# A helical minibinder against a response regulator receiver domain

Target, the receiver domain of a putative signal transduction response regulator from Nitrososphaeria: MRLDSVLSDQTKNTSSNNNQNRLMIVDDETDLLFVYKKALELTGMEIFTFDSPDLAFKEFIENSEKYSLLLTDMRMPSMNGYELINKVKAIRPEIKIILISAYNITQDEINRNLDPTSKIDGLICKPIGLERLREIINECLIMNN

Starting design, a 74-residue minibinder: MTKKEVLDELLEIVKDYFREHGPSASVAIKAIKTHFGKEAAKEFEKIIKGKELNEEILEKDFDELWERQIKPNQ

In silico complex, binder last:
Amino acid sequence: MRLDSVLSDQTKNTSSNNNQNRLMIVDDETDLLFVYKKALELTGMEIFTFDSPDLAFKEFIENSEKYSLLLTDMRMPSMNGYELINKVKAIRPEIKIILISAYNITQDEINRNLDPTSKIDGLICKPIGLERLREIINECLIMNN
Amino acid sequence: MTKKEVLDELLEIVKDYFREHGPSASVAIKAIKTHFGKEAAKEFEKIIKGKELNEEILEKDFDELWERQIKPNQ
Repeated sequence: MRLDSVLSDQTKNTSSNNNQNRLMIVDDETDLLFVYKKALELTGMEIFTFDSPDLAFKEFIENSEKYSLLLTDMRMPSMNGYELINKVKAIRPEIKIILISAYNITQDEINRNLDPTSKIDGLICKPIGLERLREIINECLIMNN
Repeated sequence: MTKKEVLDELLEIVKDYFREHGPSASVAIKAIKTHFGKEAAKEFEKIIKGKELNEEILEKDFDELWERQIKPNQ
């Protein structure tokens, strides 16, 4: 049941060691969330998607200890990816962060927009292949790049 | 995974979307743009222009996108 042909609610997420096995994905384009969720289910993580950064943060406040990774788009209405990262890191500094952008973000832009303690574990410029995206996520969670 | 394998995976995901939510050219275009870039998305828009899009036709349109834009030059 763990392989692609056997993926289901019966997939072996080892509950005793998986209290922090949730991946939060935030992108205001709801259609893209469907694609990300389908592609990333193969990682074995519980995937929670939000098309509102405000709702994502509300969920995070209530369940922060259960999340190991935030994958966020940079440009969103109401609250951009930098603002969301700063808010999330203020609650749980050890959470892994991957920021996805349609353009190359410079270090100067990061320095201007992220709090000094809000470090990003991955920065992705679109386009990004689905296999490479999964590789980056696994590297962030397992190897602490 | 090769570019062809990534495109095939994306096709299956978009087919899943069509089954769950109905046909959507917008989803297919956005998915292609995100994972293959703006030029691939523009070419796909040309391929599907004036067509009714459904699960069966989607496969042919993805094959044409491969041949016209994504396949490496020989």

The site combined a helical stretch of the target (D31, L32, F34, V35, K38, A39), the loop residues E29 and P127 to G129, and the helical L130, E131 and R134. The binder met it mainly with two helices. Both the structures and the effects on binding were computed, so they are plausible estimates rather than measurements.

Each mutant was made from the best design so far, called the reference, and compared with it. The starting design was the first reference.

## The two helices and the target's hydrophobic side chains

L10D with E20R was predicted to destabilize the complex greatly. In the reference, binder L10 rested against target L130, while binder E20 lay on target F34 and paired with K38. The mutant had no reliable pose. Aspartate beside a leucine and arginine beside a lysine were both plausible liabilities, but their effects could not be separated.

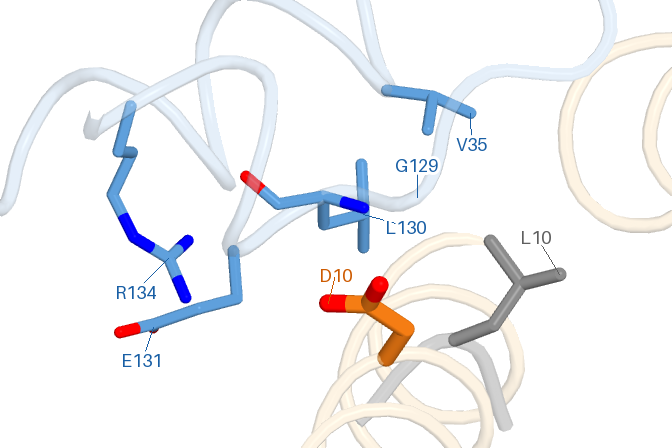
L10D laid onto the reference pose near target V35, L130 and R134, with the old side chain gray, the new one orange and target residues blue. Here and below, any dashes link polar atoms that lie close in one sampled model; the text goes by what most predictions agree on, which may be fewer bonds.

For L10I with T34V, predicted affinity fell sharply. Binder I10 only grazed target L130, perhaps because isoleucine branches closer to the backbone than leucine. Binder V34 kept the backbone hydrogen bond to target I128 but touched L32 instead of K126. A new contact between binder A31 and target V35 did not make up the difference.

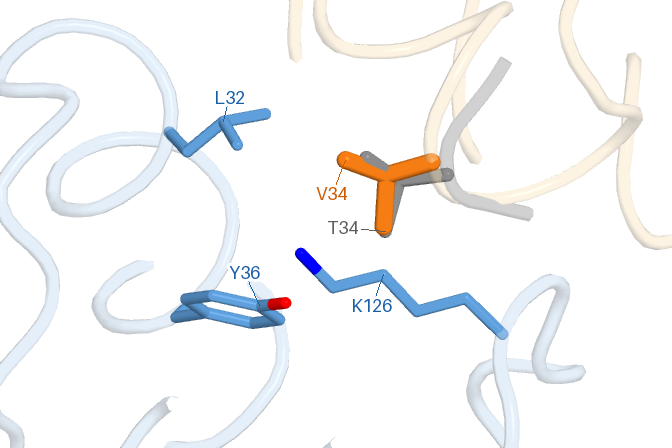
T34V with target L32, Y36 and K126.

The predicted effect of I13F with H35I was strongly negative, and the binder could not be placed with confidence. Binder I13 had nestled among target F34, V35, K38 and A39, where a ring may have been too bulky. Binder H35 had touched target L130 and hydrogen-bonded to the backbone of I128, a bond that an isoleucine side chain cannot make.

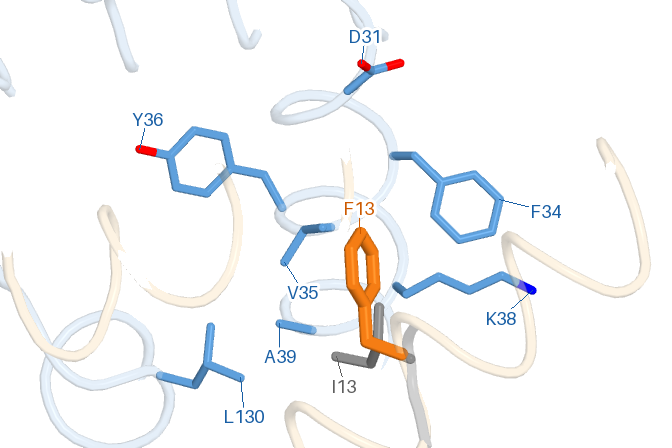
I13F laid onto the reference pose among target F34, V35, K38 and A39.

L10A alone caused a large fall in predicted affinity and left no trustworthy pose. Alanine was presumably too short to reach target L130, and may also have loosened the binder's own core. With the aspartate and isoleucine mutants, this suggested that position 10 needed leucine's shape as well as its hydrophobicity.

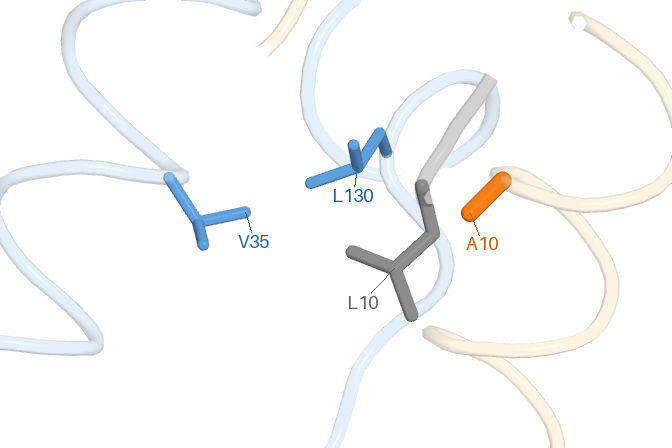
L10A with target V35 and L130.

## Around target D31 and F34

D16G with S26Y was predicted to destabilize the complex severely. Binder D16 had leaned on target F34, and binder S26 had just brushed target D31. Glycine tends to weaken a helix and tyrosine needs far more room than serine, but without a dependable pose neither explanation could be checked.

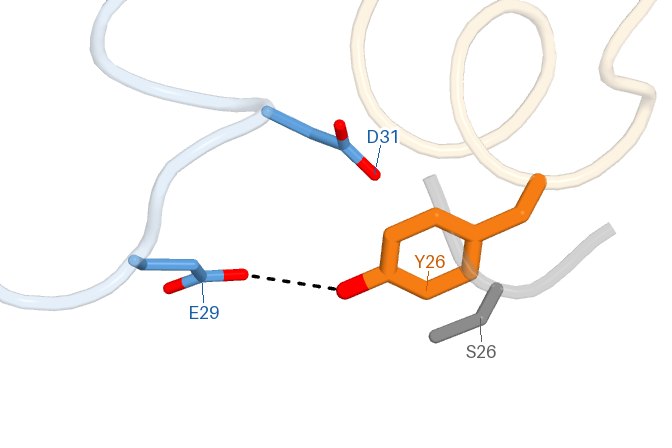
S26Y with target E29 and D31.

M1W with Y17M had a large negative predicted effect. Binder M1 had touched target E131, while binder Y17 had lain against target F34 and hydrogen-bonded to D31. The mutant's placement was uncertain. Methionine offered neither the ring nor the hydroxyl of tyrosine, though the bulky terminal tryptophan may also have contributed.

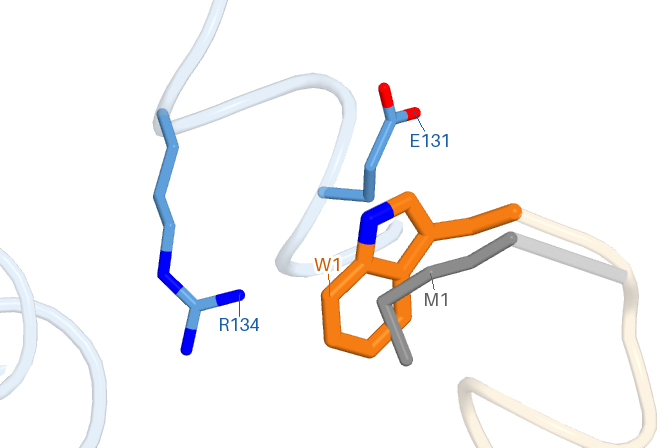
M1W with target E131 and R134.

Predicted affinity dropped steeply for V27H with T34I, and no credible pose emerged. Binder V27 had contacted target D31, and binder T34 had sat by target K126 with its backbone bonded to I128. The edits made one position more polar and stripped a hydroxyl from the other, and either change could have been costly.

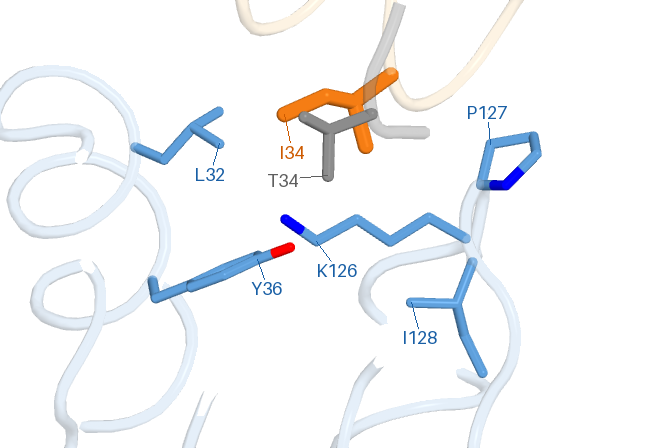
T34I with target L32, K126, P127 and I128.

Y17I with S26N was predicted to destabilize the complex, though less drastically. Binder I17 touched target F34, V35 and K38 but lost the hydrogen bond to D31, which binder N26, like the serine, scarcely reached. Binder I13 and E20 left target F34, binder A31 met target V35, and binder K30 switched its salt bridge from target D31 to E29. The wider reach of isoleucine apparently did not offset this rearrangement.

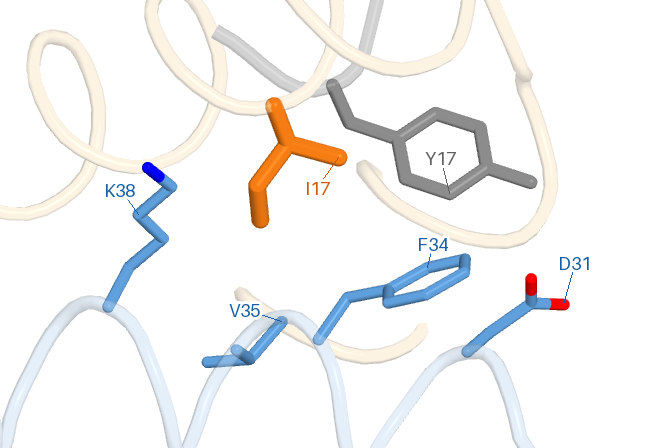
Y17I with target D31, F34, V35 and K38.

E20A by itself made predicted affinity fall a long way, with no convincing pose. Binder E20 had covered part of target F34 and formed a salt bridge with K38. Alanine could do neither, which suggested that a long acidic side chain suited this spot between a ring and a positive charge.

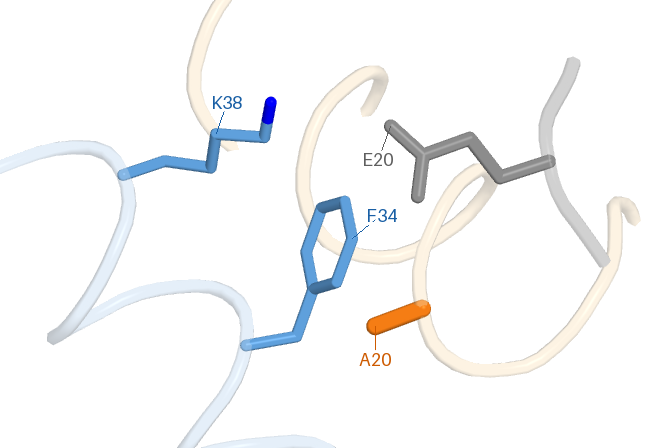
E20A laid onto the reference pose beside target F34 and K38.

R19K with V27F was predicted to stabilize the complex. Neither arginine nor lysine at binder position 19 touched the target consistently. Where binder V27 had met only target D31, F27 also reached F34 and V35, and binder H35 gained a contact with target V35. The ring's coverage of hydrophobic surface was the likelier cause, although it was not tested alone. This mutant became the reference.

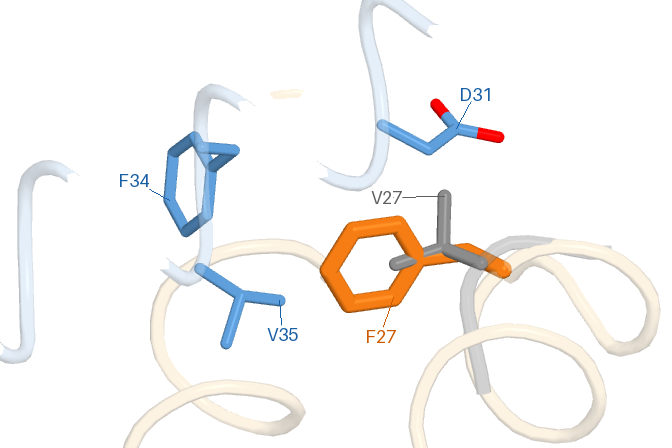
V27F with target D31, F34 and V35.

## The second helix and the target's loops

K30Q with H35Q raised predicted affinity greatly, and both edits were carried forward. Binder Q30 gave up lysine's salt bridge to target D31 but lay against D31 and L32. Binder H35 had touched target V35 and L130 and bonded to the backbone of I128, whereas Q35 sat against G129 and bonded to the backbone of L130. A flexible amide may have suited this exposed backbone better. Meanwhile, binder D16 replaced E20 as the partner of target K38, and binder T34 moved from target L32 and K126 toward V35.

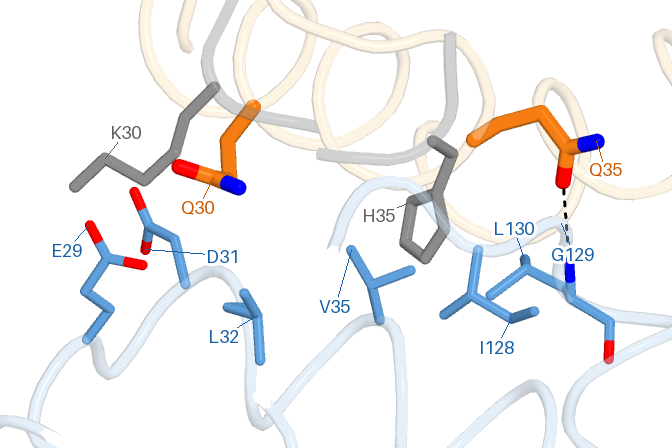
H35Q and K30Q with target D31, L32, I128, G129 and L130.

The predicted effect of Y17F with T34N was heavily negative. Binder F17 stayed on target F34 but had no hydroxyl for D31. Binder T34 had packed against target V35 and Y36, while N34 only skimmed L32, P127 and I128. The salt bridge from binder D16 to target K38 also disappeared. Losing either the hydrogen bond or threonine's fit could have mattered.

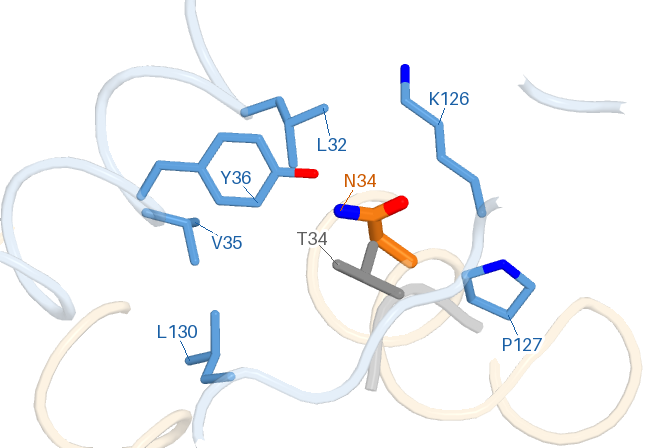
T34N with target L32, V35, Y36 and P127.

Q35H, a single reversion, was predicted to destabilize the complex substantially. Binder H35 returned to target V35, L130 and the backbone of I128, giving up the G129 contact and the bond to the L130 backbone. Binder Q30 left target D31, and target K38 paired with binder E20 instead of D16. This isolated the value of glutamine at position 35 and suggested that it accounted for much of the earlier gain.

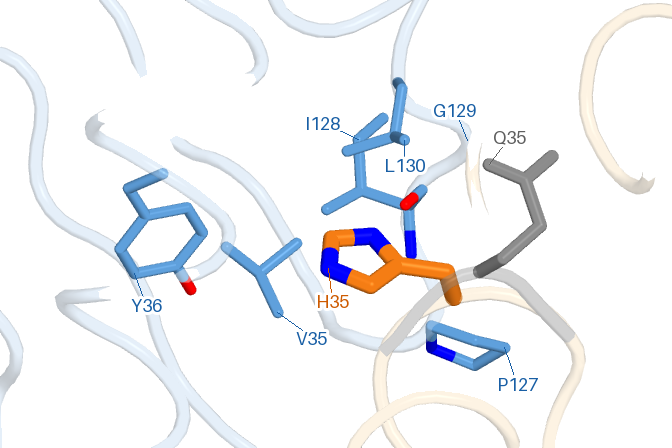
Q35H with target V35, I128, G129 and L130.

With Y17F and Q30K, predicted affinity fell far below that of the reference. Binder F17 again kept target F34 and lost the bond to D31. The restored binder K30 hardly reached target E29 and D31, and the L32 contact was gone. A positive charge near these acids thus did not guarantee a salt bridge, although the missing hydroxyl could also explain the result.

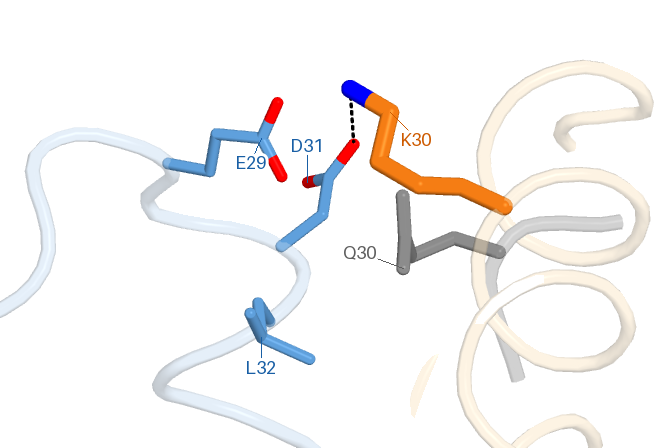
Q30K with target E29, D31 and L32.

T34N with Q35H had a strongly negative predicted effect and gave no reliable pose. The edits replaced the binder residues that had met target V35, Y36, G129 and the L130 backbone. Since Q35H was already costly alone, little could be inferred about the asparagine.

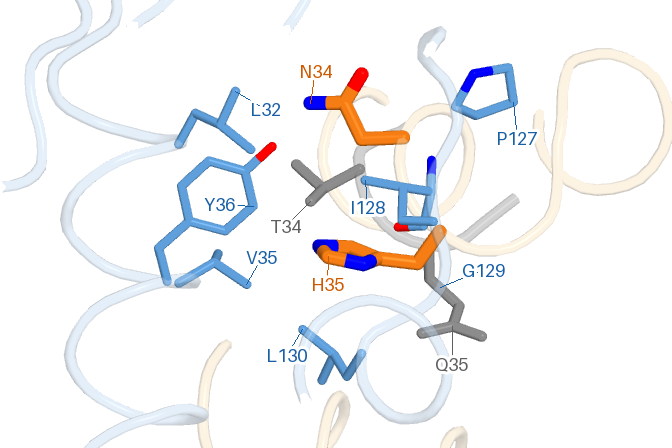
Q35H and T34N with target V35, Y36, I128, G129 and L130.

Predicted affinity rose with Q30F, which was kept. Binder F30 retained the contacts with target D31 and L32 and extended to E29, probably covering the leucine and the acids' nonpolar stems better than glutamine had. Binder Q35 added a bond to the backbone of target I128, and binder E20 took over the K38 salt bridge from D16. Binder T34 lost its contacts with target V35 and Y36.

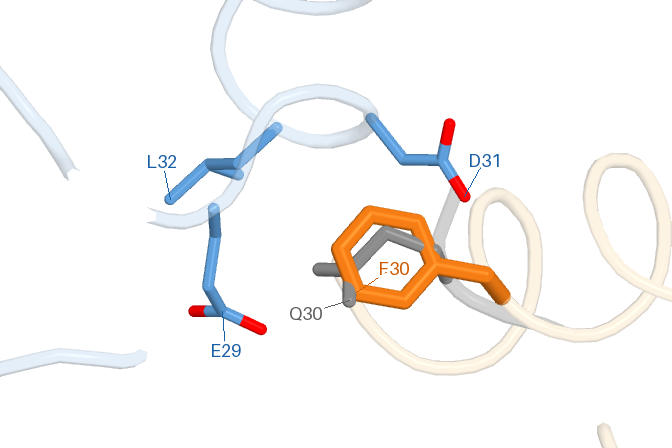
Q30F with target E29, D31 and L32.

## The interface as a whole

The Q30F mutant was the best design overall, with a confidently modelled interface and far higher predicted affinity than the start. It carried R19K, V27F, K30F and H35Q.

Final design: MTKKEVLDELLEIVKDYFKEHGPSASFAIFAIKTQFGKEAAKEFEKIIKGKELNEEILEKDFDELWERQIKPNQ

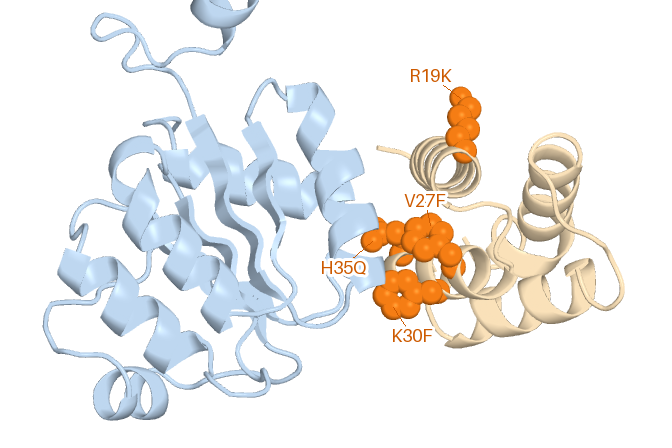
The final complex, with the target pale blue, the binder pale orange and side chains that differ from the start as orange spheres.

On the binder's second helix, the predictions favored phenylalanine at 27 over target D31, F34 and V35, phenylalanine at 30 over target E29, D31 and L32, and glutamine at 35 to hydrogen-bond with the backbone of target I128 and L130. Single edits supported the choices at 30 and 35, whereas F27 arrived together with R19K.

On the first helix, they favored keeping leucine at 10, although it made no steady target contact in the final model, and glutamate at 20, beside target F34 and K38. Binder I13, D16, Y17 and H21 completed the cover of target F34, while binder E9 paired with target R134 and binder M1 met target E131.

The clearest things to avoid were alanine at binder positions 10 and 20 and histidine at 35. Replacing binder Y17 or T34 also lowered predicted affinity every time, but always alongside another edit, so the case for keeping them was less certain.